Researcher: The target is acylneuraminate cytidylyltransferase from Pseudomonadota: MADPVVGTPRLLALVPARGGSKRLPRKNVLPLGGRPLIRWSIDAARDSGVCVDVLVSTDDEEIAQTARAAGAMVPWLRPAELATDTAGSAGVIAHALAWYEQTHGAVDAVLLLQPTSPFRSAAAIRGAVNAYADQPGPTRHPVVSVSPAASHPAWTFAWQDGELRPSLGWEPLALRSQDLTPAYALNGALYVIPAEDARTARPIVRPGVLPFVMTDARESLDIDTADDWALASHWANAPGAR

The starting design is a 74-residue minibinder: SNSSEDNRGDGFAILPLEDGKVKLELVKGGEVYEYVSDDEEKIIKFLREKGFSENFIKEAMKVVKKILEARRKQ

In silico complex, binder last:
């Protein structure tokens, strides 16, 4: 049996960014608090001190130029088949990692950072990576960021078999809110992915995943709509913004 | 009333360990902290001594309690 992992994993940061955002055109290069949106994630990765490199996968030359100016590697434009609206994240990750490892040697894990979560901090990155590295046993599971669910799933209804039913059944609806099992939602802000999962294009979120709970709503903001942008702009200009 | 707690940048992961303890990976104020215990009162005391807000402590202890309860039922 190999010895347990000791020390910091060799970690590649990957920031995937398409140019085809329909709801917010060009959002990855639009200035947020004086910085292009994508730069916030590049800066967080670099400031964390735990990444050997920061690689941006994009199909868009303007995004590529912006990312390079921020100090990220953009050695190619993403192949067209990986840049469609239906392309899966696992393939994008596997493509970038294969190139990186061929050129720069093997890594232990990939840190996936969605540029639409600009406020996820360097400290959150360090904490999630520590949690990843500190897992007991010979196998590391992915770490994914989550937030306390804004609407507890016990209090939601979903269409099931042609009718609207409580998502968790009728019994939890009778409980007081303080008696509900804690619930968390994926927020997309960060993922620490074992390199073997990335090489083989496994699902990012899979059984055994370790949640990293983010308690600051600002860090977990995902920018998709103009309303999200307005809120992000407010927070980017507030005291204490990074 | 005013907000009583500043939890900007705060986060946590709770790792169940083989010996029945949990390891807390904690983020506060740009710093990362670690603590290992199976004793809820000791965990709460540590979090308070390090200055984590009561809201953070409440949220972290929701997860800690569930993990420790699941381990006791084995």
């Amino acid at each position: 049996m190999a010895d347990p992992v000791v020390g910091t994993p060799r970690l590649l940061a990957l920031v995937p960014a398409r140019g085809g955002s329909k709801r917010l055109p060009r959002k990855n290069v639009l200035p947020l608090g004086g910085r292009p949106l994508i730069r916030w994630s590049i800066d967080a990765a670099r400031d964390s001190g735990v990444c050997v490199d920061v690689l941006v996968s994009t199909d868009d030359e303007e995004i590529a130029q912006t990312a390079r100016a921020a100090g990220a590697m953009v050695p190619w434009l993403r192949p067209a088949e990986l840049a469609t609206d239906t392309a899966g994240s696992a393939g994008v990750i596997a493509h970038a990692l294969a190139w990186y490892e061929q050129t720069h040697g093997a890594v232990d894990a990939v840190l996936l950072l969605q540029p639409t979560s600009p406020f996820r901090s360097a400290a959150a990155i360090r904490g999630a990576v520590n949690a990843y590295a500190d897992q007991p046993g010979p196998t590391r599971h992915p770490v994914v960021s989550v937030s306390p669910a804004a609407s507890h799933p016990a209090w939601t209804f979903a269409w099931q078999d042609g009718e609207l039913r409580p998502s968790l059944g009728w019994e939890p609806l009778a409980l007081r809110s303080q008696d509900l099992t804690p619930a968390y939602a994926l927020n997309g802000a960060l993922y620490v992915i074992p390199a073997e999962d990335a090489r083989t294009a496994r699902p990012i979120v899979r059984p055994g995943v370790l949640p990293f709970v983010m308690t600051d709503a600002r860090e977990s903001l995902d920018i998709d709509t103009a309303d999200d942008w307005a809120l992000a702009s407010h927070w980017a200009n507030a005291p204490g913004a990074r | 009333s005013n907000s009583s707690e500043d939890n900007r940048g705060d986060g946590f992961a709770i790792l169940p360990l083989e010996d029945g303890k949990v390891k807390l990976e904690l983020v506060k104020g740009g710093e990362v902290y670690e603590y290992v215990s199976d004793d809820e009162e000791k965990i709460i005391k540590f979090l308070r001594e390090k200055g984590f807000s009561e809201n953070f402590i409440k949220e972290a202890m929701k997860v800690v309690k569930k993990i420790l309860e699941a381990r006791r039922k084995q």

How does it sit?

Modeller: The structures and binding effects here all come from computation, not measurement. The binder's first strand and the preceding loop form backbone hydrogen bonds with target Val213 and Thr215. Its sheet covers target Phe212 and the helical surface from Ala123 to Asp134, while its second helix meets target Pro182 and Tyr184. Each round starts from the best design so far, the parent.

Researcher: Binder Ile14, in the first strand, only grazes target Leu210. Does I14M make the association less stable?

Modeller: Yes, it is predicted to become less stable, so the parent stays. Met14 also just brushes Leu210, and binder Val32 gains contact with target Asn130. These contacts don't explain the decline.

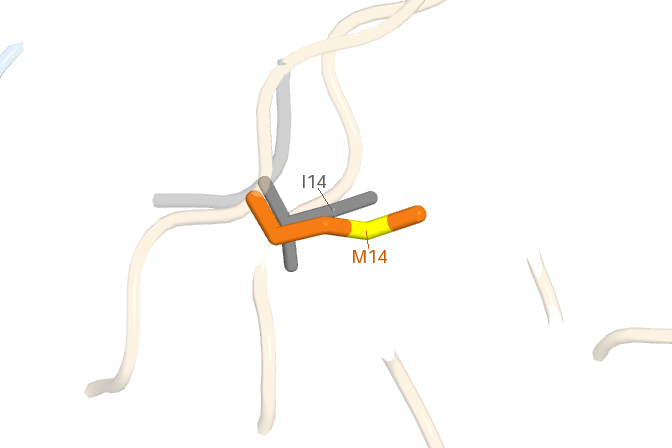
I14M is shown with the old side chain gray and the new one orange; target residues, blue in other close-ups, are too distant to appear. Dashes in these pictures mark polar contacts in a single prediction; the description keeps to bonds found in a majority of the models.

Researcher: Binder Phe12 lies against target Val213 and Thr215, Glu25 in the second strand against Asn130 and Ala131, and Lys66 in the second helix against Pro182. Is F12D/E25G/K66R likely to harm binding?

Modeller: Yes, it is predicted to be very harmful, and is dropped. No reliable placement emerges. Stripping side-chain packing from both strands could be responsible, but this round cannot separate the substitutions.

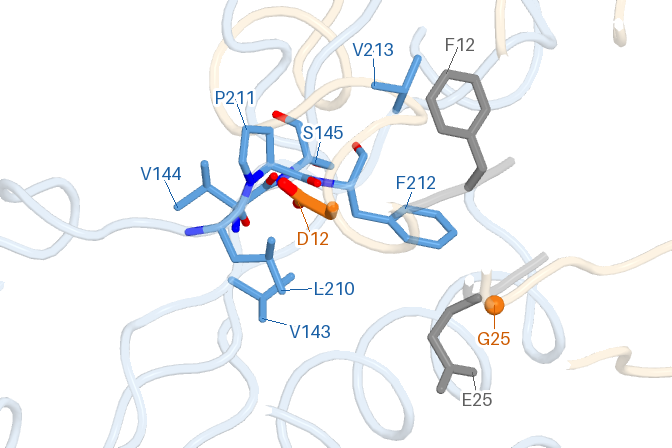
F12D and E25G are overlaid on the parent's pose, with target Leu210, Pro211, Phe212 and Val213.

Researcher: Binder Gly11 skims target residues Phe212 to Thr215, next to the binder's Phe12, and helical Val63 touches target Tyr184. Can G11M/F12L/V63M be regarded as beneficial for engaging the target?

Modeller: No, it is predicted to be strongly detrimental, and the parent stands. The binding arrangement becomes uncertain. Changing neighbouring residues may disturb the strand pairing, though no single substitution can be blamed.

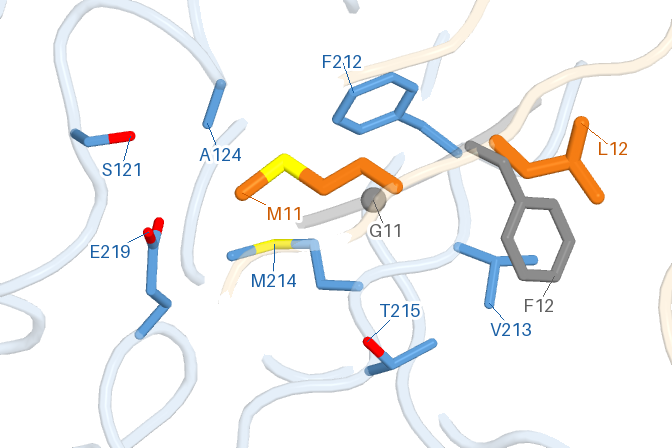
G11M and F12L are shown with target Phe212 to Thr215 and Glu219.

Researcher: Binder Arg8, in the loop, rests against target Arg218 and hydrogen-bonds to the backbone of Gly240. Binder Ala13 contacts target Phe212, which Gly11 grazes. Would binding be better or worse after R8K/G11V/A13I?

Modeller: Far worse, by prediction, so none is kept. There is no dependable pose to inspect, but branched side chains at positions 11 and 13 might crowd the target around Phe212.

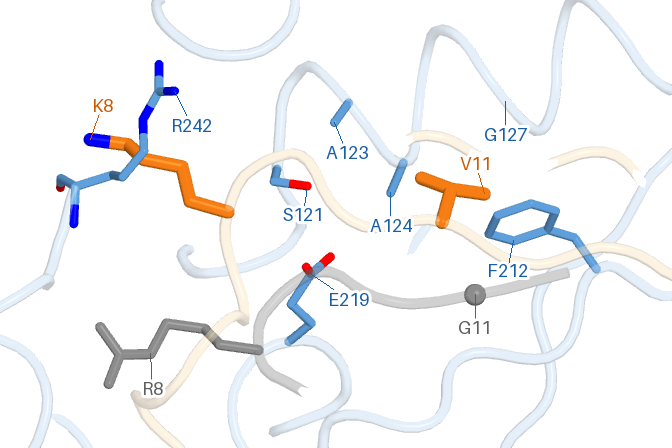
R8K and G11V are overlaid on the parent's pose, with target Ser121, Ala124, Phe212 and Glu219.

Researcher: Binder Phe12 pairs its backbone with target Val213 while resting on Val213 and Thr215. Does F12D alone destabilize the association?

Modeller: Yes, the modelled association is much less stable, and the parent stays. The variant cannot be placed with confidence. Aspartate probably removes nonpolar packing and puts a charge beside Val213, which could suffice to explain the earlier F12D/E25G/K66R result.

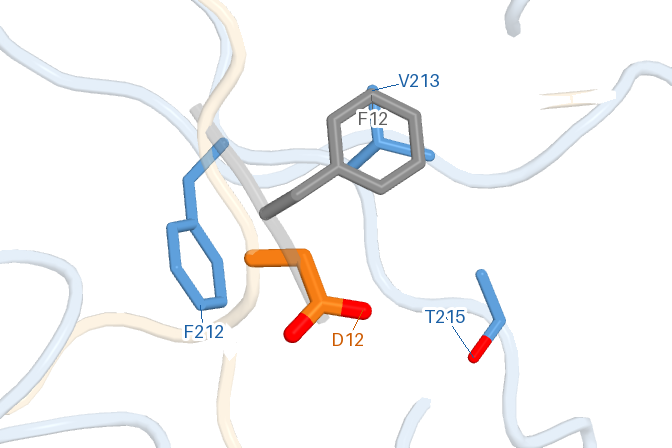
F12D is overlaid on the parent's pose beside target Phe212, Val213 and Thr215.

Researcher: Binder Arg8 holds its positive charge close to that of target Arg218. Is R8M likely to be harmful?

Modeller: No, it is predicted to be neutral, and isn't adopted. Met8 lies against target Arg218 and Glu219, and binder Ser4 gains a backbone hydrogen bond to Arg218. Relief of repulsion may offset the lost bond to target Gly240, or the position may matter little.

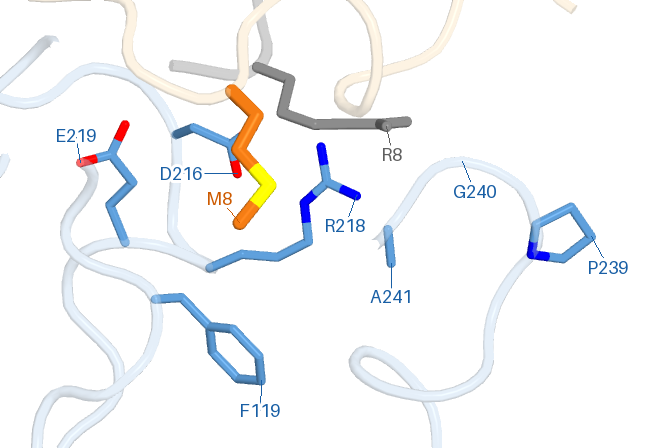
R8M is shown with target Asp216, Arg218, Glu219 and Gly240.

Researcher: Can R8S, shortening that same side chain beside target Arg218 and Gly240, be considered beneficial?

Modeller: No, it is computed to be inconsequential, so Arg8 remains. Ser8 makes only glancing contact with target Asp216, Arg218 and Glu219. Since both methionine and serine are tolerated, this side chain probably contributes little.

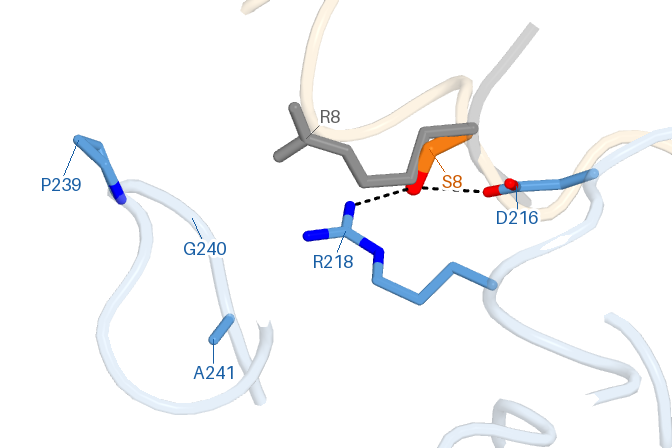
R8S is shown with target Asp216, Arg218 and Gly240.

Researcher: In the binder's second strand, Lys23 forms a salt bridge with target Asp134, and Glu25 touches target Asn130 and Ala131. With Arg8 also changing beside target Arg218, would R8Y/K23M/E25M bind better or worse?

Modeller: Much worse, according to the prediction, and it is set aside. No trustworthy pose results. Methionine cannot keep the salt bridge, which may contribute, but the other substitutions could matter too.

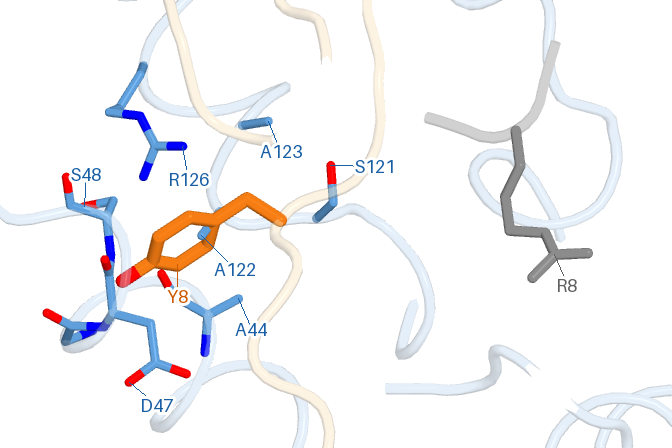
R8Y is overlaid on the parent's pose, with target Arg46, Asp47, Ser121 and Arg126.

Researcher: Binder Glu25, on target Asn130 and Ala131, also sits near the similarly negative Asp134. Does E25D make the association less stable?

Modeller: No, predicted stability is about the same, and the parent is retained. Asp25 hydrogen-bonds to Asn130 and touches Ala131 and Asp134, while binder Arg8 loses its bond to target Gly240. The negative charge remains, so any repulsion presumably persists.

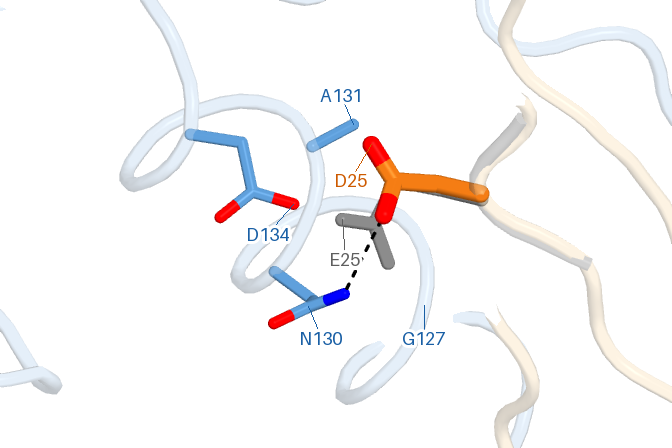
E25D is shown with target Gly127, Asn130, Ala131 and Asp134.

Researcher: Binder Arg8 meets target Arg218, Phe12 covers Val213 and Thr215, and Ala13 faces Phe212. Is R8Y/F12I/A13F likely to hurt binding?

Modeller: Yes, severe harm is predicted, so it goes no further. Its position on the target is unresolved. A ring may not fit where alanine sat, and isoleucine may replace Phe12 poorly, but neither change is isolated.

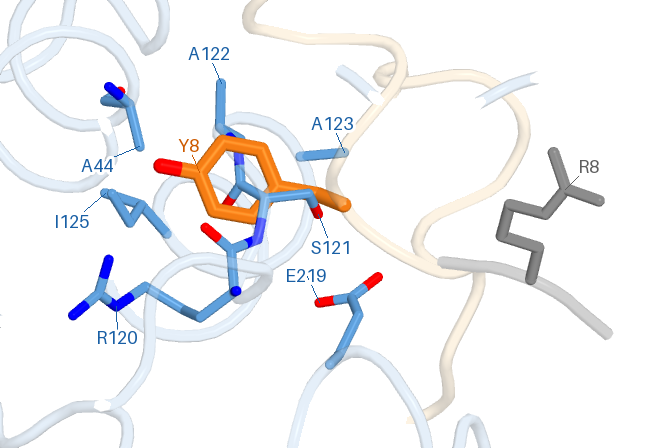
R8Y is overlaid on the parent's pose, with target Arg120, Ser121, Ala123 and Glu219.

Researcher: Binder Asp10, in the loop before the first strand, hydrogen-bonds to target Thr215 through its backbone. Can D10Q be regarded as beneficial?

Modeller: Yes, a benefit is predicted, and this becomes the parent. Gln10 keeps the same backbone bonds, so the contacts don't account for the gain. One possibility is that removing a negative charge suits a loop lying near target Asp216 and Glu219.

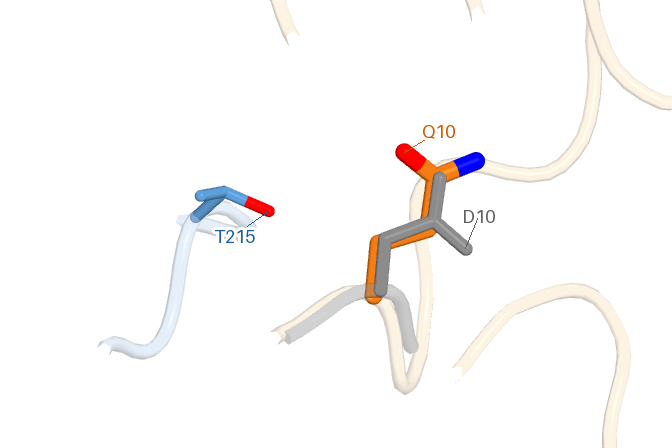
D10Q is shown beside target Thr215.

Researcher: Binder Lys23 leans on target Asp134 and pairs with its charge. Would the new parent bind better or worse after K23Q?

Modeller: Worse, as modelled, so Lys23 stays. Gln23 hydrogen-bonds to the backbone of Asp134, but the salt bridge is gone. A neutral amide seems an inadequate replacement for a positive charge here.

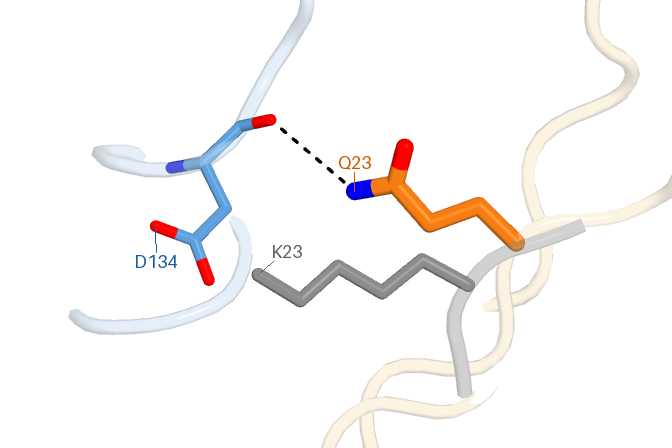
K23Q is shown beside target Asp134.

Researcher: Binder Glu25 still lies on target Asn130 and Ala131, near Asp134. Does E25F make the association less stable?

Modeller: No, it is predicted to become more stable, and E25F joins D10Q in the parent. Phe25 spreads across Asn130, Ala131 and Asp134. Binder Glu34 gains a hydrogen bond to target Asn130, and the Gly11 backbone gains one to Thr215, though some packing is lost, including binder Leu15 against target Leu210. The ring probably helps by covering the helix without the repulsion that either acidic residue brings.

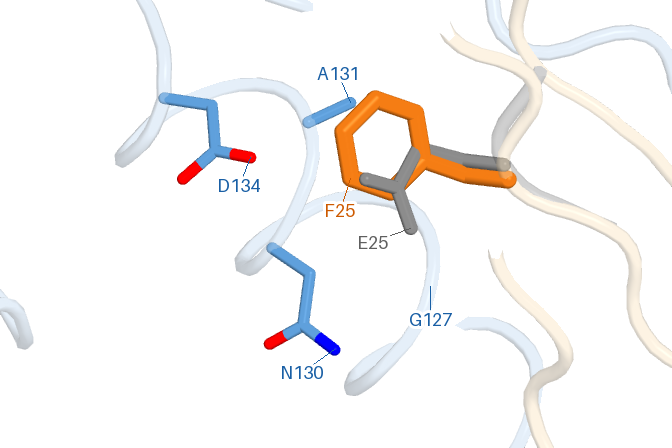
E25F is shown with target Gly127, Asn130, Ala131 and Asp134.

Researcher: In this parent, binder Gly11 bonds to target Thr215, Glu34 in the third strand bonds to Asn130 near the like-charged Asp134, and Lys66 only brushes Thr181 and Pro182. Is G11N/E34K/K66I likely to be harmful?

Modeller: No, it is expected to be beneficial, and all three are carried forward. Asn11 contacts target Phe212 and Met214 and hydrogen-bonds to Glu219. Lys34 keeps the bond to Asn130 and forms a salt bridge with Asp134, while Ile66 rests on Pro182. Binder Gly9 and Gln10 give up some hydrogen bonding. Turning repulsion into attraction at Asp134 is a plausible contributor, but the credit cannot be divided.

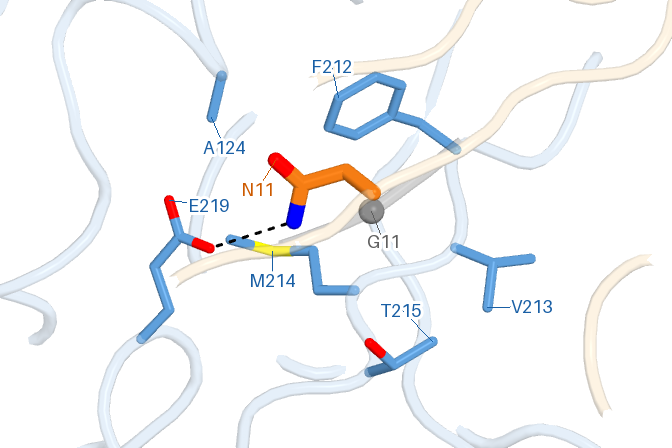
G11N is shown with target Phe212, Met214, Thr215 and Glu219.

Researcher: Binder Lys62, in the second helix, lies against target Pro182. Can K62R be counted as beneficial for engagement?

Modeller: No, its predicted effect is inconsequential, and Lys62 is kept. Arg62 retains the Pro182 contact and adds a hydrogen bond to the backbone of target Leu180. That bond may do little more than replace one with water.

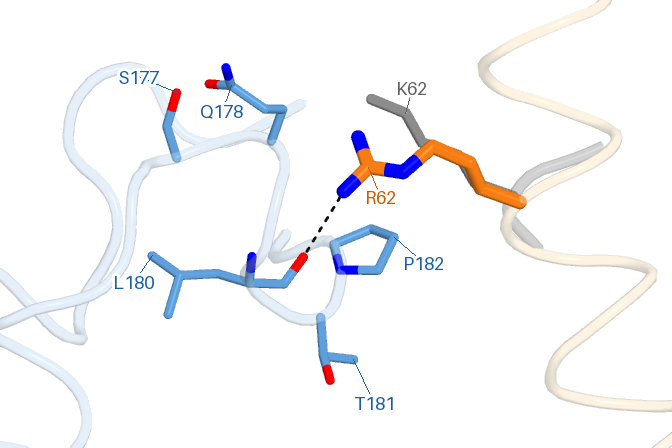
K62R is shown with target Leu180, Thr181 and Pro182.

Researcher: Which design is best overall?

Modeller: The one carrying D10Q/G11N/E25F/E34K/K66I, which has a confidently modelled interface and is predicted to bind far better than the start: SNSSEDNRGQNFAILPLEDGKVKLFLVKGGEVYKYVSDDEEKIIKFLREKGFSENFIKEAMKVVKIILEARRKQ

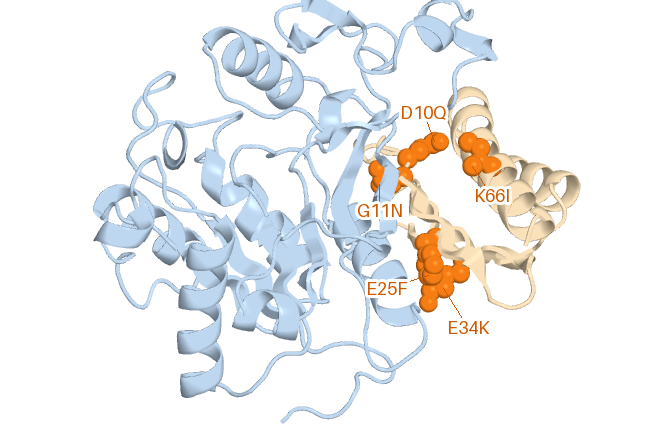
The final complex is shown with the target pale blue, the binder pale orange and side chains that differ from the start as orange spheres.

Researcher: What does this target want from a binder?

Modeller: The predictions favor backbone pairing with target Val213 and Thr215, with phenylalanine at binder position 12 and glutamine over aspartate at 10. Around target Asn130 to Asp134, they favor an uncharged aromatic ring at binder position 25 and a positive lysine at 23. As a group, they also favor asparagine at 11 reaching target Glu219, lysine at 34 pairing with Asp134, and isoleucine at 66 on Pro182.

Binder positions 8 and 62 tolerate the single substitutions tried. The predictions argue against aspartate at 12, methionine at 14 and losing the charge at 23. Bulk at 13 appears only in combinations that fare poorly, so alanine is the cautious choice opposite target Phe212.